Biochemist: A loop proline, its side chain closed into a ring, marks this site on our target, a YlxR family protein from Micrococcaceae.

The target sequence is MSHTDKAPHQPQRMCIGCRHSDDQVALIRLHVRAVSGTDTPSVHVDTGARAGGRGAWLHPNQDCFQRALKSRGFARAFRGQVDTTALAAEFTIACSATENVRDQHESGSKI

The starting minibinder is DIIEIARAIIRSGNKRAKKILKRMLRFLQDQGDIVKYFIVLDLYKDYVRRLRARGEDDDDEDDD

Computed backbone of the complex, before any changes:
Amino acid sequence: MSHTDKAPHQPQRMCIGCRHSDDQVALIRLHVRAVSGTDTPSVHVDTGARAGGRGAWLHPNQDCFQRALKSRGFARAFRGQVDTTALAAEFTIACSATENVRDQHESGSKI
Amino acid sequence: DIIEIARAIIRSGNKRAKKILKRMLRFLQDQGDIVKYFIVLDLYKDYVRRLRARGEDDDDEDDD
Repeated sequence: MSHTDKAPHQPQRMCIGCRHSDDQVALIRLHVRAVSGTDTPSVHVDTGARAGGRGAWLHPNQDCFQRALKSRGFARAFRGQVDTTALAAEFTIACSATENVRDQHESGSKI
Repeated sequence: DIIEIARAIIRSGNKRAKKILKRMLRFLQDQGDIVKYFIVLDLYKDYVRRLRARGEDDDDEDDD
């Protein structure tokens, strides 16, 4: 898809953690998967297969993740109780990797 | 290495860097590479913040 300078507008989504709107590209999409043996679906990062189902958007950082937990943001977004254990693990791994990259690059300077 | 490419684009001063980074983020999202997506998104957000602080955000909203 070609770049255009005349309409650089991005779709806006609200983060379920901080409840602030931001460009869709700055957020991750979440979805739920059914889990065998339970009525409680599991929340996961949506990896591009956006076939059906309800989605939610979240800033990819621990602060917004924790805010969503404390505010029952996941239950509100998915209209019911959901299991966030898998998502927490994904966030821990990805946020730690991001911090490691930032720390290695930032050592001794800003940028 | 897509992380290295993202850093190089940011350092280049290319006026189209913001658009190129958005395309890279879409690619990582479509590939399902969550870890690299988080890393490149962090670089992107920091870059945009710095552009706006310098008044150099070319696709800025022109919110007159």

How do they meet?

Structural biologist: Every structure and binding outcome here is predicted from modelled complexes, and none is measured. That proline is target P60. Binder helix 3 lies against it and along the target helix running from E90 to V101, while binder helix 2 meets target V25. Each design is compared with the parent, meaning the best so far.

Biochemist: Does the binder swap R23M improve complementarity with the target?

Structural biologist: No, predicted binding is about the same. Neither arginine nor methionine keeps a contact with the target from this helix 2 position. The parent stays.

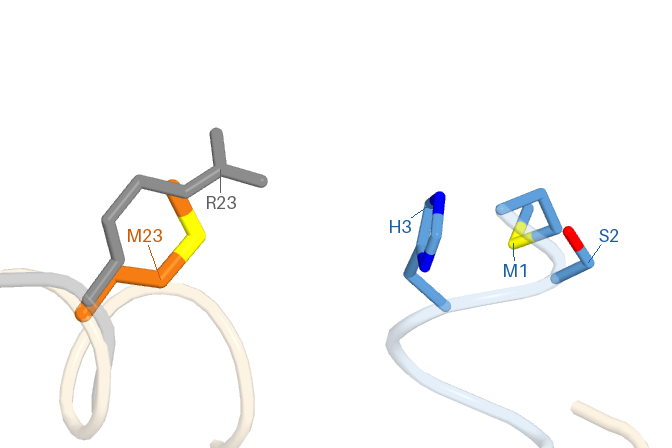
R23M with target M1, S2 and H3, showing the old side chain in gray, the new one in orange and target residues in blue. Only one of the repeated predictions is pictured each time, with dashes for its possible hydrogen bonds; the text follows the consensus of the predictions, so the two can differ.

Biochemist: What consequence does D30E have for binding?

Structural biologist: Essentially none in the prediction, so it isn't kept. The helix 2 aspartate grazes target T47. Glutamate carries the same charge farther out, yet only brushes target T47 and G48.

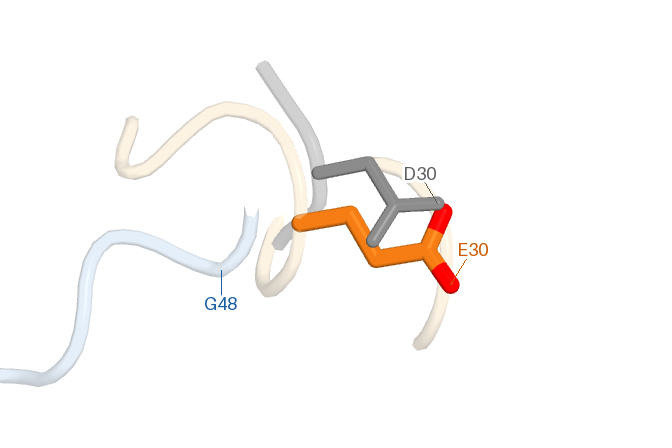
D30E beside target G48.

Biochemist: In the model, do R23Y, L25F and F38S together tighten or loosen the complex?

Structural biologist: They loosen it greatly, and the binder can't be placed reliably. In the parent, L25 on helix 2 rests against target V25, and F38 on helix 3 against target P60, F91, A94 and C95. Crowding the first spot or emptying the second could hurt, but this design can't separate the swaps.

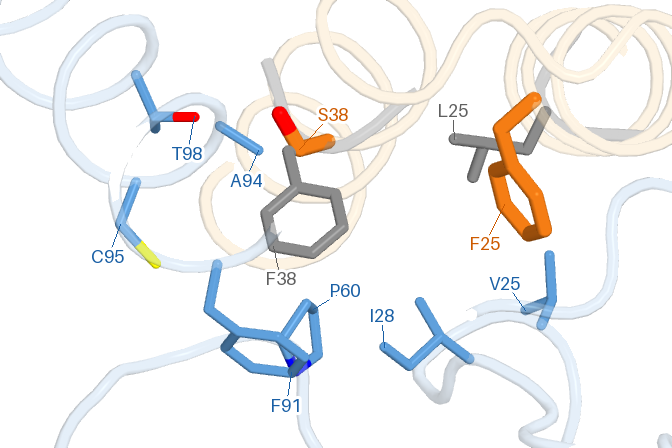
F38S and L25F laid onto the parent's pose, with target V25, P60, F91, A94 and C95.

Biochemist: Does R23Y alone improve the fit?

Structural biologist: No, computed binding hardly moves. Tyrosine finds no lasting target contact either, which suggests that the previous loss comes from L25F, F38S or both.

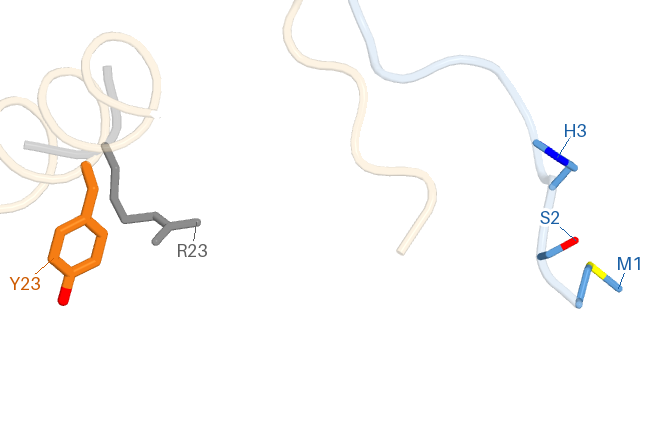
R23Y with target M1, S2 and H3.

Biochemist: What do K19H and G32M do to binding?

Structural biologist: It is predicted to weaken. Binder K19 on helix 2 has no stable target contact, and binder G32, in a loop, skims target T47. The loop may need glycine's flexibility, but with paired swaps and an uncertain pose, that is a guess.

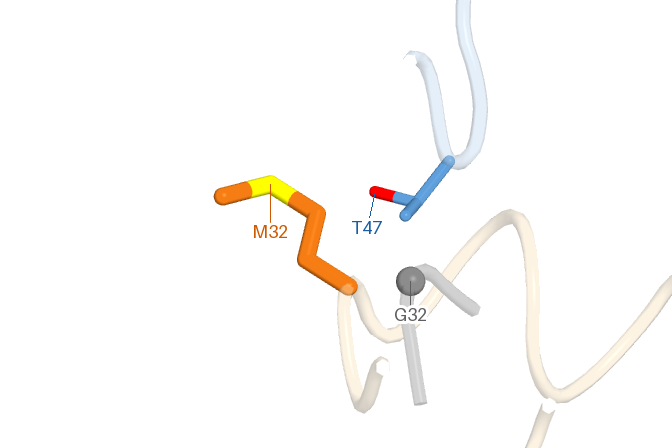
G32M near target T47.

Biochemist: Does F38M tighten or loosen the modelled complex?

Structural biologist: It tightens it, and this design becomes the parent. Methionine keeps target P60 and C95 but gives up F91 and A94. The pose shifts: binder I34 gains target F91 and binder V35 gains target A97, while binder I39 loses A97 and binder D42 loses target T98. A flexible hydrophobic chain may let helix 3 settle better than a rigid ring does.

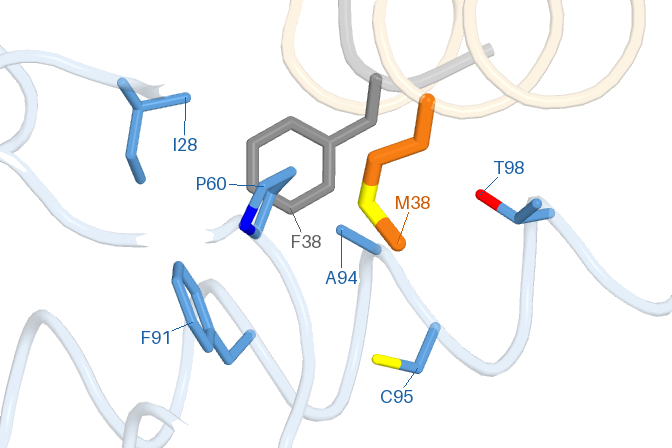
F38M among target P60, F91, A94 and C95.

Biochemist: On that parent, does L25F improve complementarity?

Structural biologist: No, predicted binding is far worse, with no dependable pose. Leucine sits against target V25, and I infer that the bulkier aromatic ring fits that space poorly.

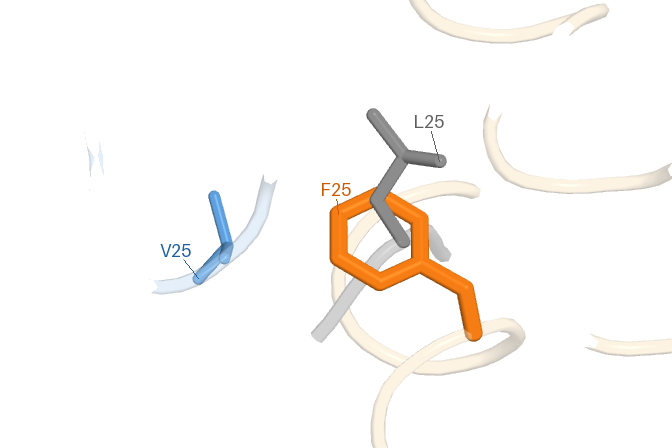
L25F beside target V25.

Biochemist: What follows for binding from K45R with E61S?

Structural biologist: Modelled binding becomes weaker. Binder K45 on helix 3 lightly touches target D22 and A26, and E61 in the binder's tail grazes target H9. The new pose is uncertain, and those faint contacts don't explain the loss.

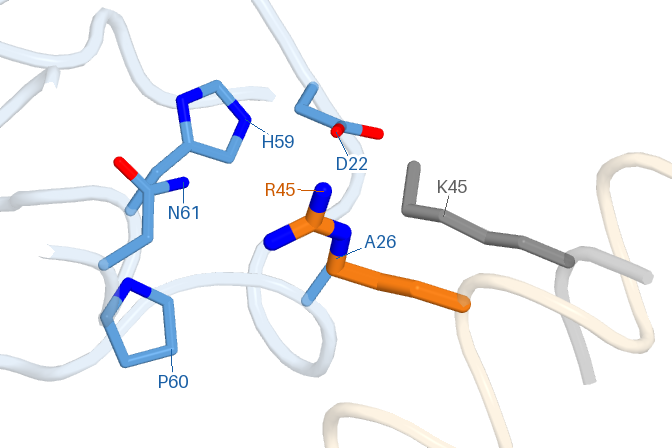
K45R with target D22, A26 and H59.

Biochemist: Is the modelled complex tighter or looser with I5R and I34L?

Structural biologist: Tighter, and both swaps carry forward. Position 5 on binder helix 1 has no persistent target contact either way. On helix 3, isoleucine 34 meets target F91, whereas leucine also reaches E90 and A94. Branching farther from the backbone may suit that surface, although the swap isn't isolated.

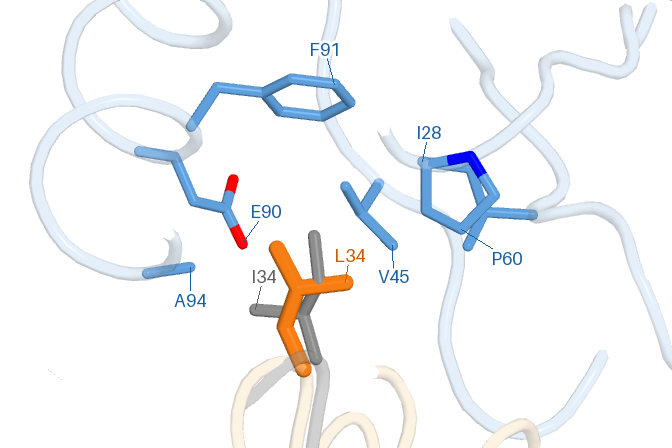
I34L facing target E90, F91 and A94.

Biochemist: Do K22S and L34R make the surfaces more complementary?

Structural biologist: No, computed binding worsens. Position 22 on binder helix 2 only brushes target Q10 and V25, before and after. Binder R34 reaches target V45 and forms a salt bridge with target E90, but leaves F91 and A94. Among other shifts, binder Q29 loses its hydrogen bond to the target Q24 backbone. The charge pair probably can't repay the lost packing.

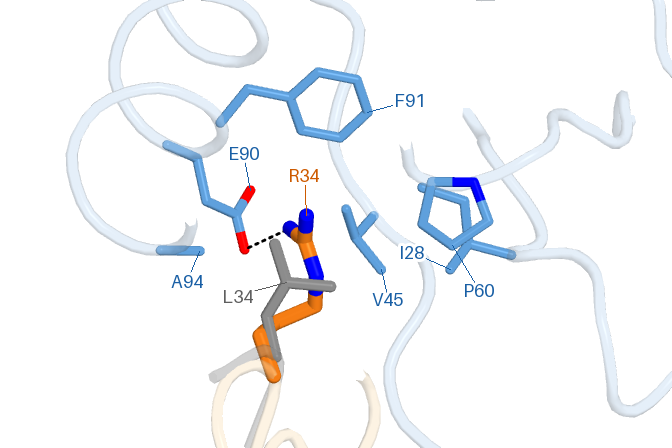
L34R with target V45, E90, F91 and A94.

Biochemist: How do I3V and L34I affect binding?

Structural biologist: It weakens in the prediction. Position 3 on binder helix 1 holds no target contact with either residue. Isoleucine 34 keeps target F91 and A94 but loses E90, although binder Y37 gains target V25. That again points to leucine at 34, with the caveat of a companion swap.

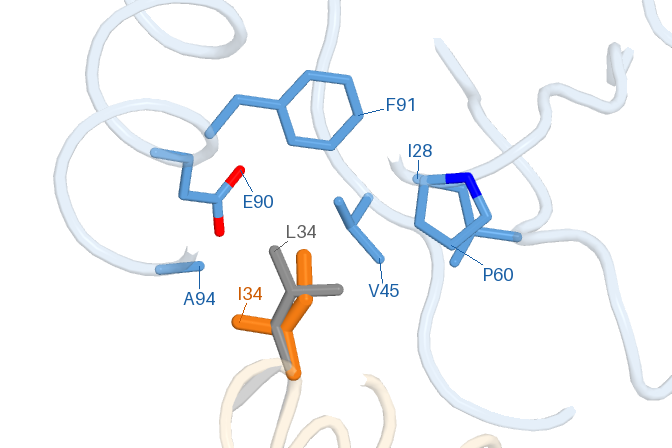
L34I facing target E90, F91 and A94.

Biochemist: In the model, do L34F and M38R tighten or loosen the complex?

Structural biologist: They loosen it sharply. Binder F34 trades target E90 and F91 for I28 and V45. Binder M38 rests on target C95, whereas arginine merely skims target P60, C95 and T98. Binder I39 also loses target T98 and V101. Added bulk and charge both look ill suited to this largely nonpolar patch, but I can't apportion the loss.

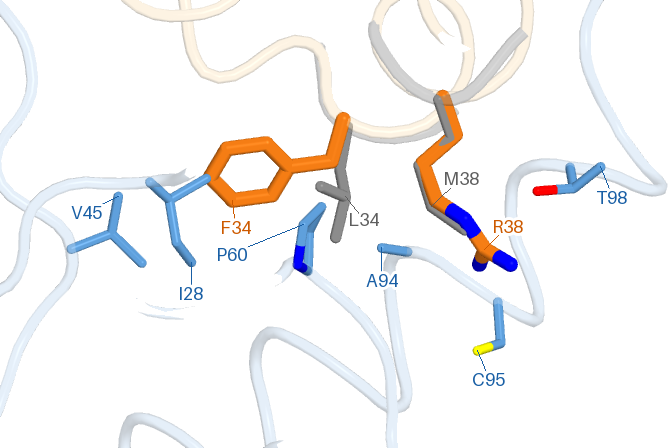
L34F and M38R, with the old binder laid onto the new pose, near target I28, V45, P60 and C95.

Biochemist: Do D30S, V35T and D60Q improve the fit?

Structural biologist: No, predicted binding is much the same, so the parent stays. Binder S30 loses the packing and backbone hydrogen bond with target G48, and only grazes target T47. Binder T35 on helix 3 keeps target A97 but loses A94, and Q60 in the binder's tail newly brushes target Q10. The lost contacts seem dispensable in this combination.

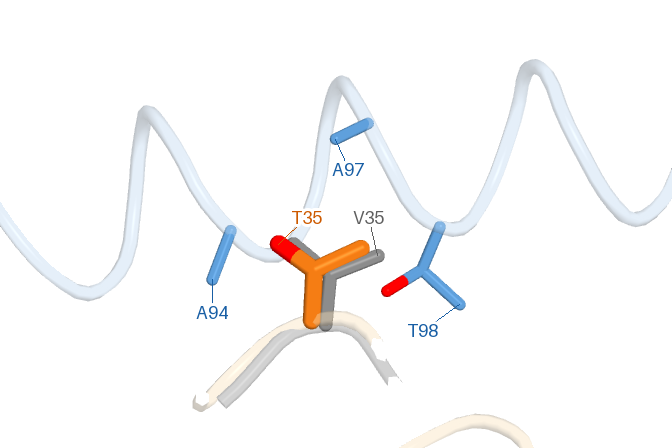
V35T beside target A94, A97 and T98.

Biochemist: What consequence does D60E have?

Structural biologist: None to speak of for computed binding. The tail aspartate has no settled contact, and the longer glutamate makes only a glancing one with target H9. It isn't kept.

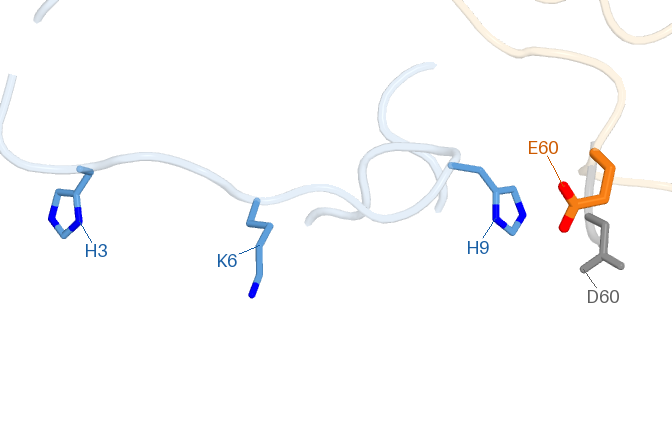
D60E with target H3, K6 and H9.

Biochemist: Do Q29W and D42E tighten or loosen the modelled complex?

Structural biologist: They loosen it greatly. Q29 on binder helix 2 hydrogen bonds to the target backbone at Q24, V25 and L27. Tryptophan instead lies against target I28, R29 and V45 through G48, with a backbone hydrogen bond to G48. The pose shifts, binder L34 leaves target E90 and F91, and position 42 on helix 3 loses its salt bridge to target R102. Broad contact may be a poor substitute for a well-placed amide, though either swap could contribute.

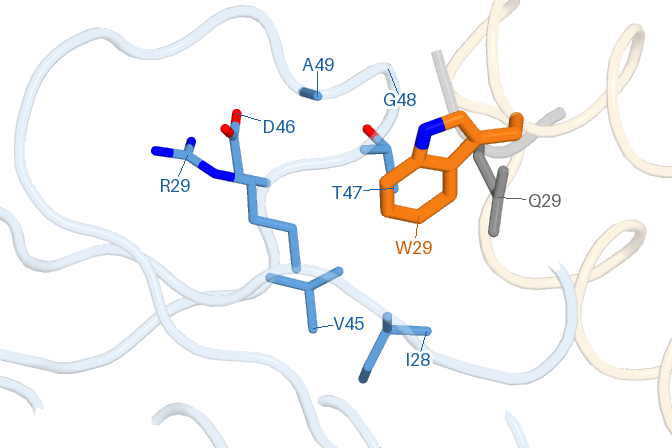
Q29W with target I28, R29 and V45 through A49.

Biochemist: Does L41Q improve complementarity?

Structural biologist: No, predicted binding is much worse, and no trustworthy pose emerges. L41 on binder helix 3 nestles against target A26 and P60. Glutamine's longer, polar side chain may not fit there while satisfying its amide.

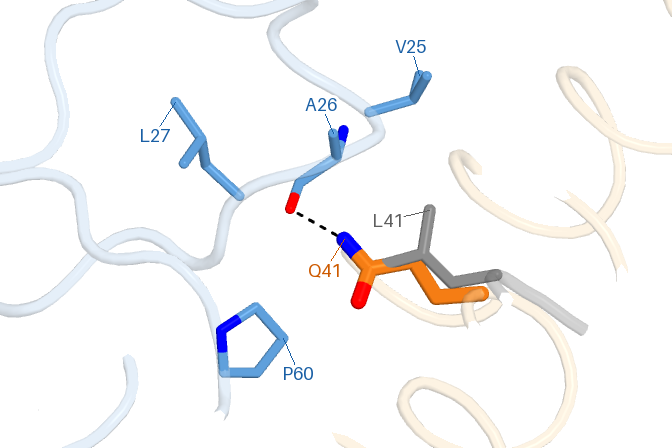
L41Q near target V25, A26, L27 and P60.

Biochemist: What does D42P do to binding?

Structural biologist: It becomes weaker in the model. Proline loses the salt bridge to target R102 and makes no stable contact of its own, although binder K45 gains a salt bridge with target D22. The lost charge, or proline's tendency to distort a helix, could be responsible.

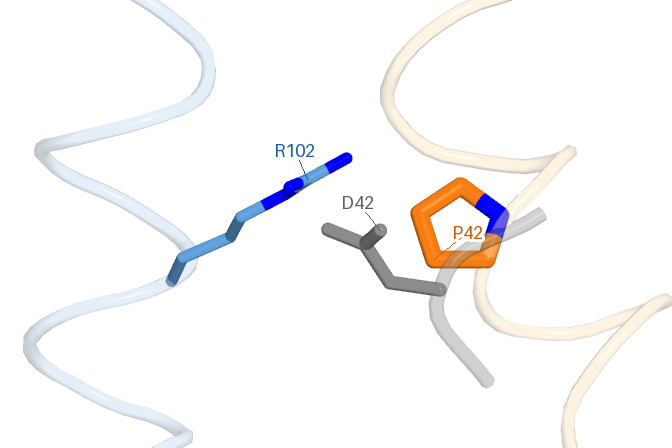
D42P with target R102.

Biochemist: Is the computed complex tighter or looser with L41M?

Structural biologist: Far looser. Methionine keeps target A26 but loses P60. Binder R26 also leaves target V25, while binder L34 gains target I28. Hydrophobicity alone seems insufficient at 41; like glutamine, methionine may be too long.

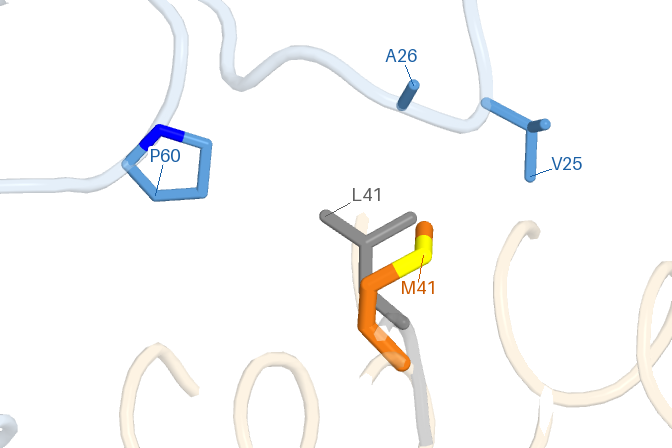
L41M beside target V25, A26 and P60.

Biochemist: Do Y37L, L41S and D42P improve the fit?

Structural biologist: Yes, predicted binding improves greatly, and all three are kept. On binder helix 3, L37 retains target P60 but gives up tyrosine's contact with target I28 and its hydrogen bonds to the V25 and L27 backbone. Binder S41 still touches target A26 and P60, and adds a hydrogen bond to the A26 backbone. Binder P42 again loses target R102. Elsewhere, binder L34 gains target P60, binder M38 gains target F91, and binder Y44 hydrogen bonds to target Q10. Smaller side chains may let the helix seat more closely. Since D42P alone is unfavorable, the credit belongs to the combination.

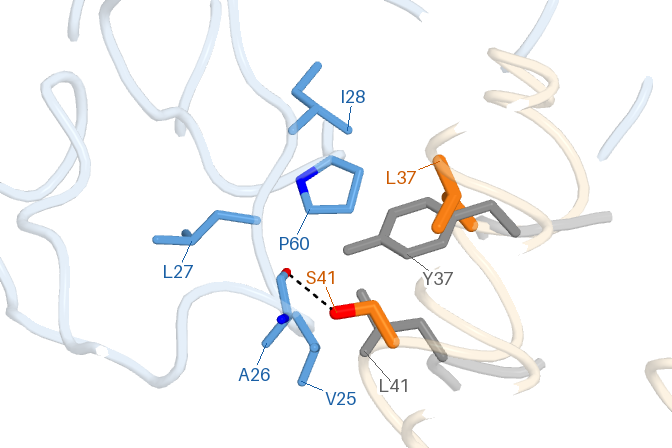
Y37L and L41S with target V25 through I28 and P60.

Biochemist: Which design is best overall?

Structural biologist: That one, carrying I5R, I34L, Y37L, F38M, L41S and D42P. It is predicted to bind far better than the start, and its interface is modelled with confidence.

Its sequence is DIIERARAIIRSGNKRAKKILKRMLRFLQDQGDLVKLMIVSPLYKDYVRRLRARGEDDDDEDDD

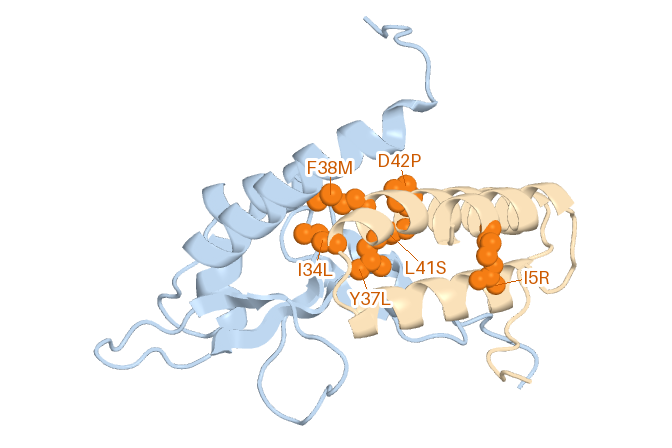
The whole final complex, with the target in pale blue, the binder in pale orange and side chains that differ from the start as orange spheres.

Biochemist: So what does this target want from a binder?

Structural biologist: The predictions favor medium-sized nonpolar side chains around target P60, F91, A94 and C95: leucine at binder 34 and 37, and methionine at 38. Binder V35 and I39 extend that surface along the target helix. Near target V25 and A26, they favor binder L25 and side chains that hydrogen bond to the backbone, namely Q29 and a small S41, the latter seen only alongside L37 and P42. Binder Y44, K45 and R52 add polar contacts around target D22 and D23, though their individual worth is untested.

The predictions disfavor phenylalanine at binder 25, glutamine or methionine at 41, and proline at 42 on its own. With less certainty, because the swaps come in groups, they also disfavor tryptophan at 29, arginine or phenylalanine at 34, and serine or arginine at 38.